Binder design against a GYD family protein

Target, a GYD family protein: MPHYVALLNWTEQGIRSVKETVKRAENAKAMARKLGGKLDVWYTMGKHDIVSIIEMPSDEAYNKFAVWLGSQGNVRTTTLKAWPQEEMSKIIDGLP

Starting antibody Fv, numbered sequentially along each of VH and VL: VH: EVQLQQSGAELVKAGASVKLSCPASGLTFDEDEFHWVKQRPEQGLEWIGRIKPKNGSTKFDPKFQGKATITADTSSNTAYLQLSSLTSEDTAVYYCARVDESLDVYWGQGTTLTVSS VL: DIQMTQSSSSFSVSLGDRVTITCKATEDVFGMVAWYQQKPGSAPRLLISGALIRETGVPSRFSGSGSGKDYTLSITSLQTEDVATYYCQQFHTDVYTFGGGTKLEIK

Predicted starting complex, target first:
Amino acid sequence: MPHYVALLNWTEQGIRSVKETVKRAENAKAMARKLGGKLDVWYTMGKHDIVSIIEMPSDEAYNKFAVWLGSQGNVRTTTLKAWPQEEMSKIIDGLP
Amino acid sequence: EVQLQQSGAELVKAGASVKLSCPASGLTFDEDEFHWVKQRPEQGLEWIGRIKPKNGSTKFDPKFQGKATITADTSSNTAYLQLSSLTSEDTAVYYCARVDESLDVYWGQGTTLTVSS
Amino acid sequence: DIQMTQSSSSFSVSLGDRVTITCKATEDVFGMVAWYQQKPGSAPRLLISGALIRETGVPSRFSGSGSGKDYTLSITSLQTEDVATYYCQQFHTDVYTFGGGTKLEIK
Repeated sequence: MPHYVALLNWTEQGIRSVKETVKRAENAKAMARKLGGKLDVWYTMGKHDIVSIIEMPSDEAYNKFAVWLGSQGNVRTTTLKAWPQEEMSKIIDGLP
Repeated sequence: EVQLQQSGAELVKAGASVKLSCPASGLTFDEDEFHWVKQRPEQGLEWIGRIKPKNGSTKFDPKFQGKATITADTSSNTAYLQLSSLTSEDTAVYYCARVDESLDVYWGQGTTLTVSS
Repeated sequence: DIQMTQSSSSFSVSLGDRVTITCKATEDVFGMVAWYQQKPGSAPRLLISGALIRETGVPSRFSGSGSGKDYTLSITSLQTEDVATYYCQQFHTDVYTFGGGTKLEIK
């Protein structure tokens, strides 16, 4: 199953309503599951406000999730497509 | 797949109580939520409340507090709605609905309750 | 608790029309809105979840939109089987609430 790392920053709306963040995250986890995936949420200190590890059955499912999340206006997302170590090992094994 | 097969129609006298059942087939009964929805003849949908069978936690719309009791029996995979002190205002179709962690919703066929004078 | 208002209780429509049904919440519901279709004698059918996501088996002529307090269900190229009552529902809070419903009637 494809993996993604989402790097998120609050929008102005998102930080003004920050008391809702835990509820919004639980809703986002439910929507990820609706799309066949799974979402972990970590609140971070530094350049980004939230880091998430996301599994989705396809890039299309991930894009639906990311668009849905962005449409709520609370976060901006930078996406990294990611490979767990086991998947990366298979890629390495395929090198000539 | 989970299937919700609600109990059959009920005719009950005003002042009595009734207990409607919603047996669920399929997986993980205790990991989901079971919701009850009222619909009076020619009227809209009214959410009554829900139960989380895993811990028995309930939540109700305030207008049904004291009227409705919601329970679940994990040994029989059945959710229940009990209505007390029945009046003509309680005449309606009562739906149960299962909501899983992915927000998929599975509806029962509805149970018609008729309250007679 | 959050109230959901559907401003129109009914629309008279013709086959092939584009129909737009609106739903307004008293507070932000953060996209946690469902749209249901109900035909007489049947249980409601979930069409749209999370304001935007069509359920499996729902025709592409149905679409949802909106954010904050304002949400919309659109039906393009209305078919005879789309004649029904449509309800919005918020599920953002622990006390779920339905809109009053919007009935589509053929002219």

All structures and binding effects described here are computed predictions, not measurements.

The first variant is VL F30H+I53Y. F30 in CDR-L1 rests against target R24, and I53 in CDR-L2 against target M31. With these replacements, predicted affinity for the target falls. The complex cannot be modelled reliably, so neither the more polar histidine nor the bulkier tyrosine can be singled out.

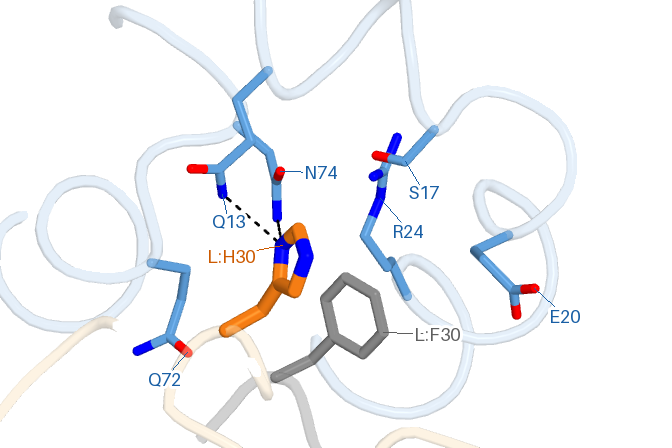
VL F30H near target E20, R24 and N74, with the old side chain in gray, the new one in orange and target residues in blue. Dashes in these pictures mark polar contacts in a single prediction; a bond that most other predictions lack is treated as absent in the text.

VL G50A adds a methyl group to a CDR-L2 glycine whose backbone hydrogen-bonds to target W68. The variant is predicted to underperform the parent sequence, meaning the best design so far. No dependable structure emerges, but the close backbone approach to W68 may leave little room for a side chain.

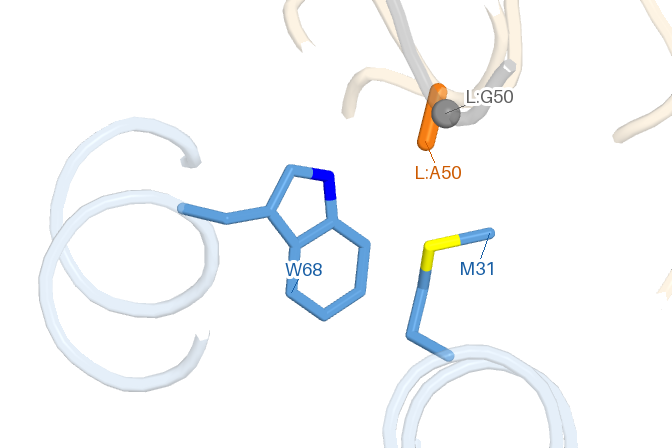
VL G50A beside target M31 and W68.

VL F30L+L52I removes the aromatic ring lying on target R24 and changes the branching of the leucine lying on target W68. Versus the parent sequence, it is expected to bind far worse. Its placement on the target is uncertain. Both side chains stay hydrophobic, which suggests that shape matters at one or both sites.

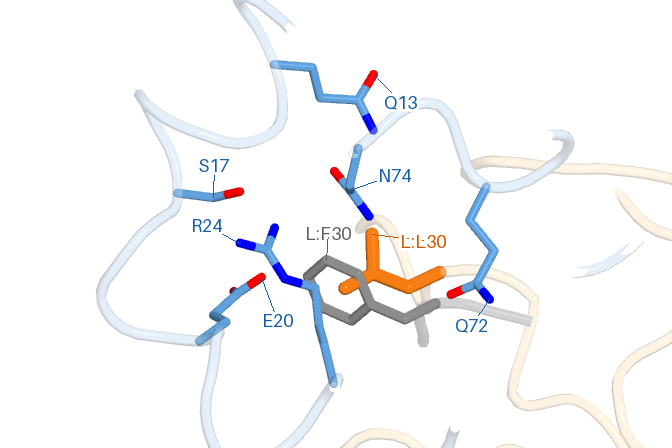
VL F30L near target E20, R24 and Q72.

VL G31S replaces a CDR-L1 glycine that hydrogen-bonds through its backbone to target Q72. The predicted affinity roughly equals that of the parent sequence, and glycine is kept. Serine only grazes target W68 and Q72, so it seems to be tolerated without contributing much.

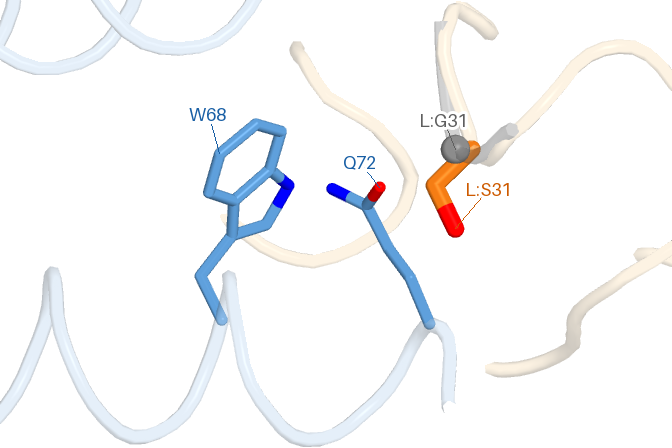
VL G31S beside target W68 and Q72.

VH S102R + VL F30W+D94S alters three loops. VH S102 lies against target R33, VL F30 against target R24, and VL D94 just reaches target K23. Modelled affinity stays about where it was, and the variant is not adopted. R102 keeps the R33 contact and adds a backbone hydrogen bond to target K34. W30 leaves R24 for target Q13, S17 and N74, while S94 makes no lasting contact. The gains and losses may cancel.

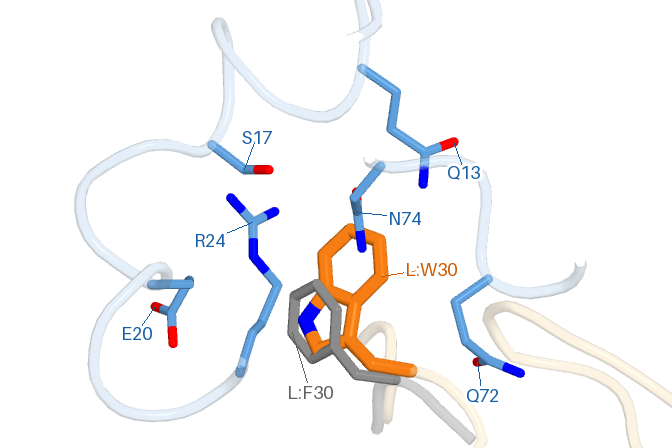
VL F30W among target Q13, S17, R24 and N74.

VL S49T+H92Y changes two residues with only marginal contacts: framework S49 near target M31 and K34, and CDR-L3 H92 near target E20 and K23. The variant is predicted to outperform the parent sequence and takes its place. T49 packs against K34, and Y92 hydrogen-bonds to E20 while lying against K23, although VL M32 loses its packing with target W68. The larger side chains probably close gaps beside the two lysines, but their contributions cannot be separated.

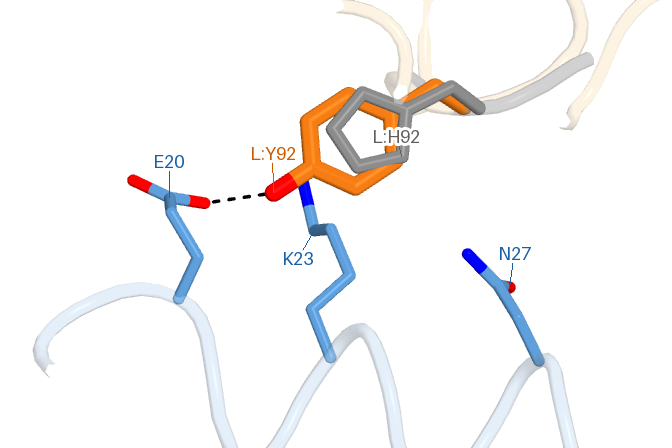
VL H92Y beside target E20, K23 and N27.

VL F30Q puts an amide in place of the ring, which now touches target E20 and R24. Versus the parent sequence, it is computed to bind about equally well, and F30 stays. Glutamine retains the R24 contact and hydrogen-bonds to target N74, which may make up for the lost packing on this polar patch.

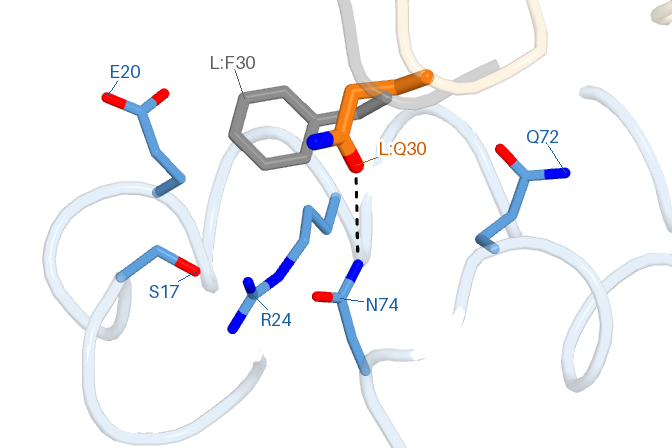
VL F30Q near target E20, R24 and N74.

VH S102T + VL F30L+L52R changes the contacts of S102 with target R33, F30 with target E20 and R24, and L52 with target W68. Its predicted affinity trails that of the parent sequence by a wide margin, and no trustworthy binding mode is found. A charged arginine may be a poor substitute for leucine against the tryptophan. However, both variants containing F30L also alter position 52, so the cause is unresolved.

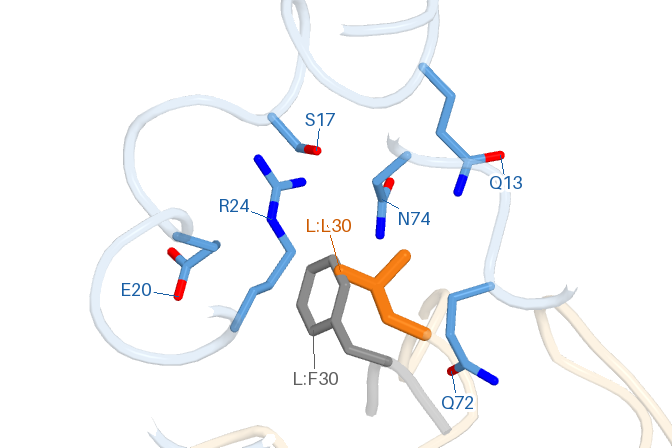
VL F30L with target E20, R24 and N74.

In VH S102R + VL E55R+Y92Q, the old serine touches target R33, the glutamate forms a salt bridge with target K34, and the tyrosine engages target E20 and K23. With these replacements, predicted affinity falls steeply. The structure is too uncertain to assign contacts. Placing a positive charge beside K34 is a likely cause, though losing the tyrosine may add to it.

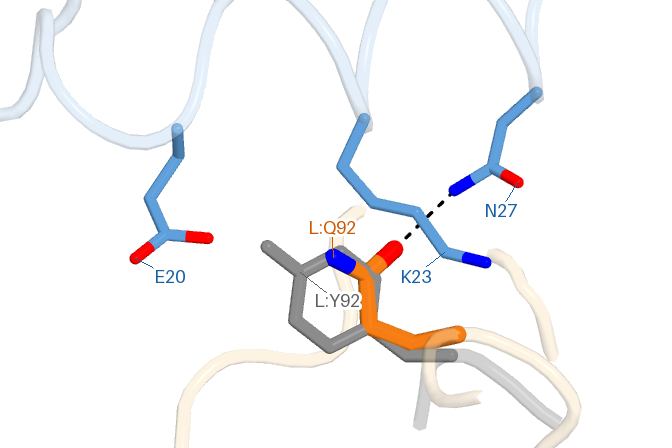
VL Y92Q beside target E20, K23 and N27.

VH D104N neutralizes a CDR-H3 aspartate that also forms a salt bridge with target K34. The variant is predicted to outperform the parent sequence and is carried forward. N104 hydrogen-bonds to K34, while VL E55 keeps its salt bridge. One acidic partner may be enough for this lysine, with a neutral amide costing less to remove from water than a second carboxylate.

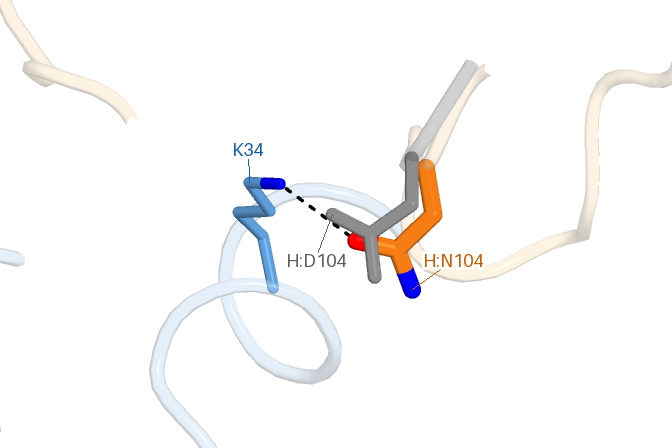
VH D104N beside target K34.

VH E101V + VL G31E replaces a glutamate that meets target R33 through packing and a backbone hydrogen bond, along with the glycine bonded to target Q72. Versus the parent sequence, it is expected to bind far worse. V101 keeps both R33 contacts, and E31 packs against and hydrogen-bonds to target S71 and Q72. Elsewhere, packing is lost between VL F30 and target R24 and between VL Y92 and target K23. The long side chain at 31 may displace its neighbours, though removing the negative charge near R33 could also matter.

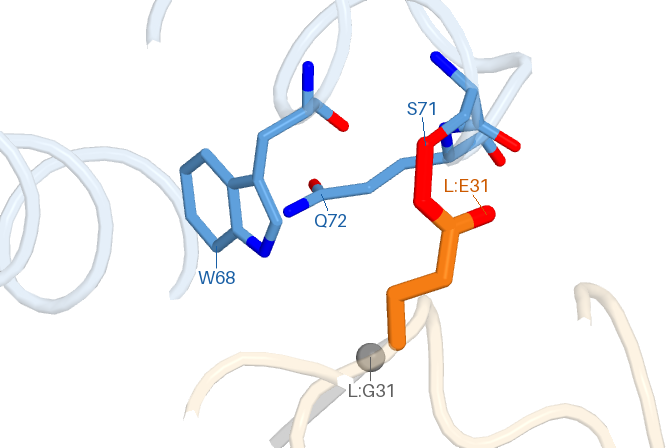
VL G31E beside target W68, S71 and Q72.

VH L103V shortens a CDR-H3 leucine that sits on target A30 and M31. The modelled affinity trails that of the parent sequence. Valine keeps M31 but loses A30, and VL F91 gains a contact with M31. Leucine's extra reach probably covers this hydrophobic patch better.

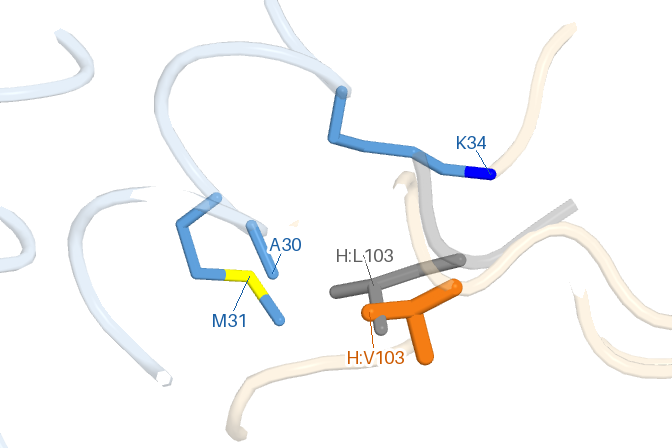
VH L103V near target A30, M31 and K34.

VL G31A+E55D+Y92S affects the backbone bond from G31 to target Q72, the salt bridge from E55 to target K34, and the hold of Y92 on target E20 and K23. Predicted affinity drops sharply. D55 preserves the salt bridge and VL I53 gains packing with target M31, but A31 and S92 scarcely reach the target, and VL F30 loses target R24. Weakened CDR-L1 and CDR-L3 contacts look a likelier explanation than the shorter acid.

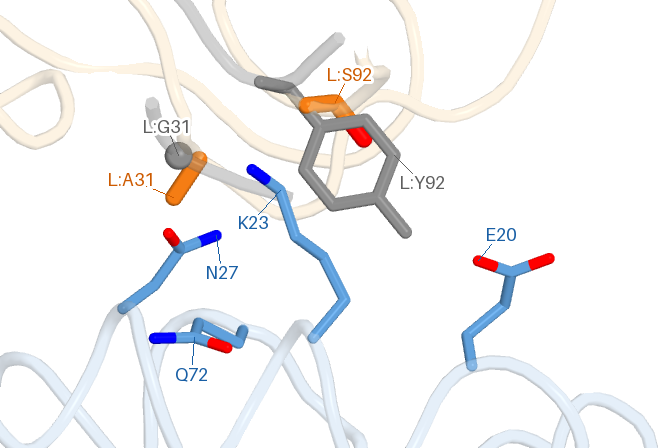
VL Y92S and G31A with target E20, K23, N27 and Q72.

VL F30Q+R54L+Y92N turns two aromatic residues into amides. F30 touches target E20 and R24, Y92 engages target E20 and K23, and R54 has no persistent target contact. The variant is predicted to outperform the parent sequence and replaces it. Q30 and N92 both hydrogen-bond to target N27, and N92 keeps the backbone bond to K23. VH L103 gains packing with target K34, and VL M32 with target M31. Since F30Q alone made little difference earlier, the two amides may work together around N27. L54 makes no steady contact, but an indirect effect cannot be excluded.

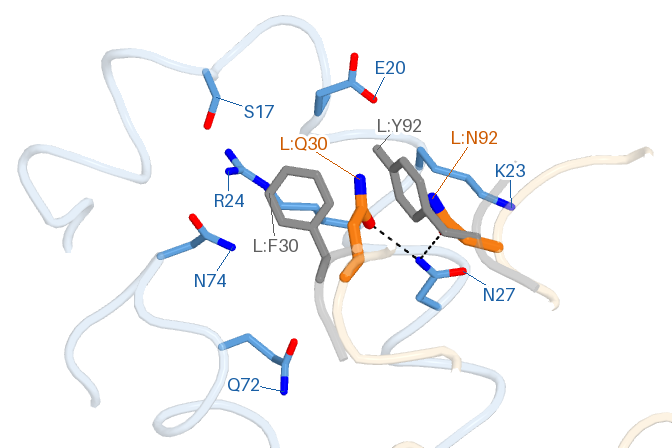
VL F30Q and Y92N near target E20, K23, R24 and N27.

VH S102A + VL T49S+N92Y trims the residues lying on target R33 and K34 and restores tyrosine where N92 bonds to target K23 and N27. Versus the parent sequence, it is computed to bind far worse. A102 still touches R33 and Y92 engages target E20 and K23, but S49 only brushes K34, and VH L103 trades its K34 packing for a backbone bond. VL Q30 turns to target N74, so both bonds to N27 disappear, and VL S67 loses target Q72. The losses at N27 and K34 plausibly outweigh the gains.

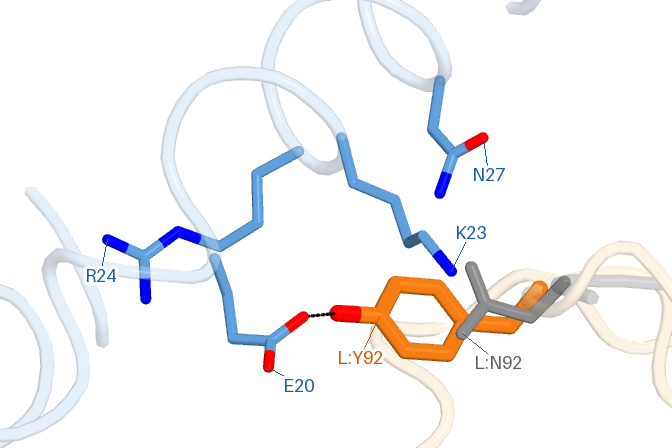
VL N92Y near target E20, K23, R24 and N27.

VH E101L + VL T49S+N92Y pairs the same VL replacements with a change at E101, whose backbone bonds to target R33. Its predicted affinity falls far short of the parent sequence's. L101 keeps that bond and adds packing on R33, while Y92 retains only the backbone bond to target K23. Again S49 hardly reaches target K34, and VL Q30 moves from target N27 to N74. The repeated pattern points to the shared VL pair, without showing which replacement matters more.

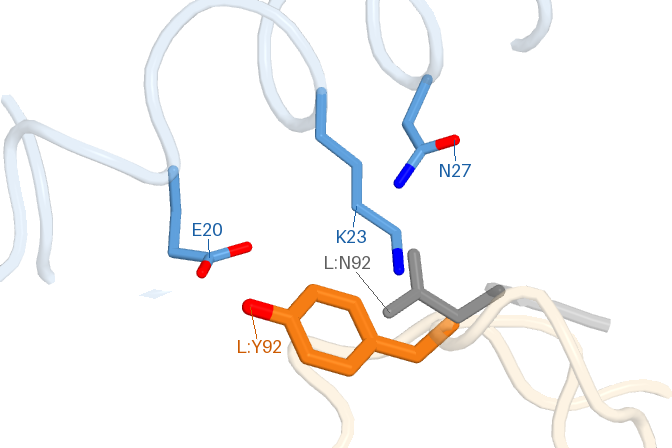
VL N92Y beside target E20, K23 and N27.

The best design overall carries VH D104N + VL F30Q+S49T+R54L+H92N. It is predicted to bind far better than the starting design, with moderate confidence in the modelled interface.

Final sequence: VH: EVQLQQSGAELVKAGASVKLSCPASGLTFDEDEFHWVKQRPEQGLEWIGRIKPKNGSTKFDPKFQGKATITADTSSNTAYLQLSSLTSEDTAVYYCARVDESLNVYWGQGTTLTVSS VL: DIQMTQSSSSFSVSLGDRVTITCKATEDVQGMVAWYQQKPGSAPRLLITGALILETGVPSRFSGSGSGKDYTLSITSLQTEDVATYYCQQFNTDVYTFGGGTKLEIK

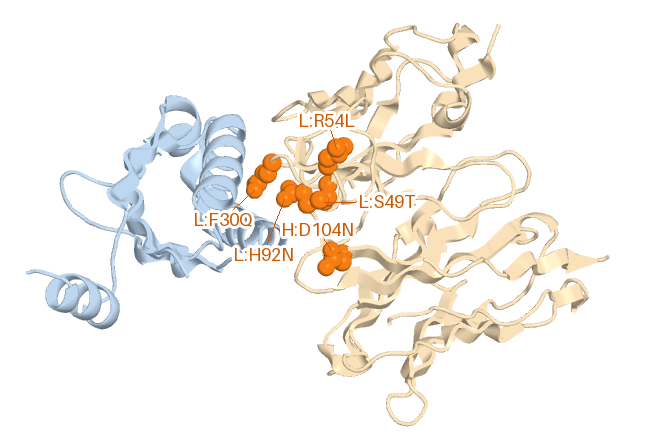
The final complex, with the target in pale blue, the binder in pale orange and side chains that differ from the start as orange spheres.

The predictions favor a binder that surrounds target K34 with mixed chemistry: an acid at VL 55, a neutral amide at VH 104, and packing from threonine at VL 49 and leucine at VH 103, which also reaches target A30. They favor amides at VL 30 and 92 together, both bonded to target N27. Hydrophobic VL M32, L52 and I53 cover target M31, W68 and L35, respectively, while VH 101 and 102 contact target R33 with no clear side-chain preference established. Glycines at VL 50 and 31 allow backbone bonds to target W68 and Q72, with serine tolerated at 31.

Single replacements argue against adding even a methyl group at VL 50 or shortening VH L103. Less directly, combined replacements argue against a positive charge at VL 55, glutamate at VL 31, leucine at VL 30 alongside a change to VL L52, and giving up VL T49 and N92 together.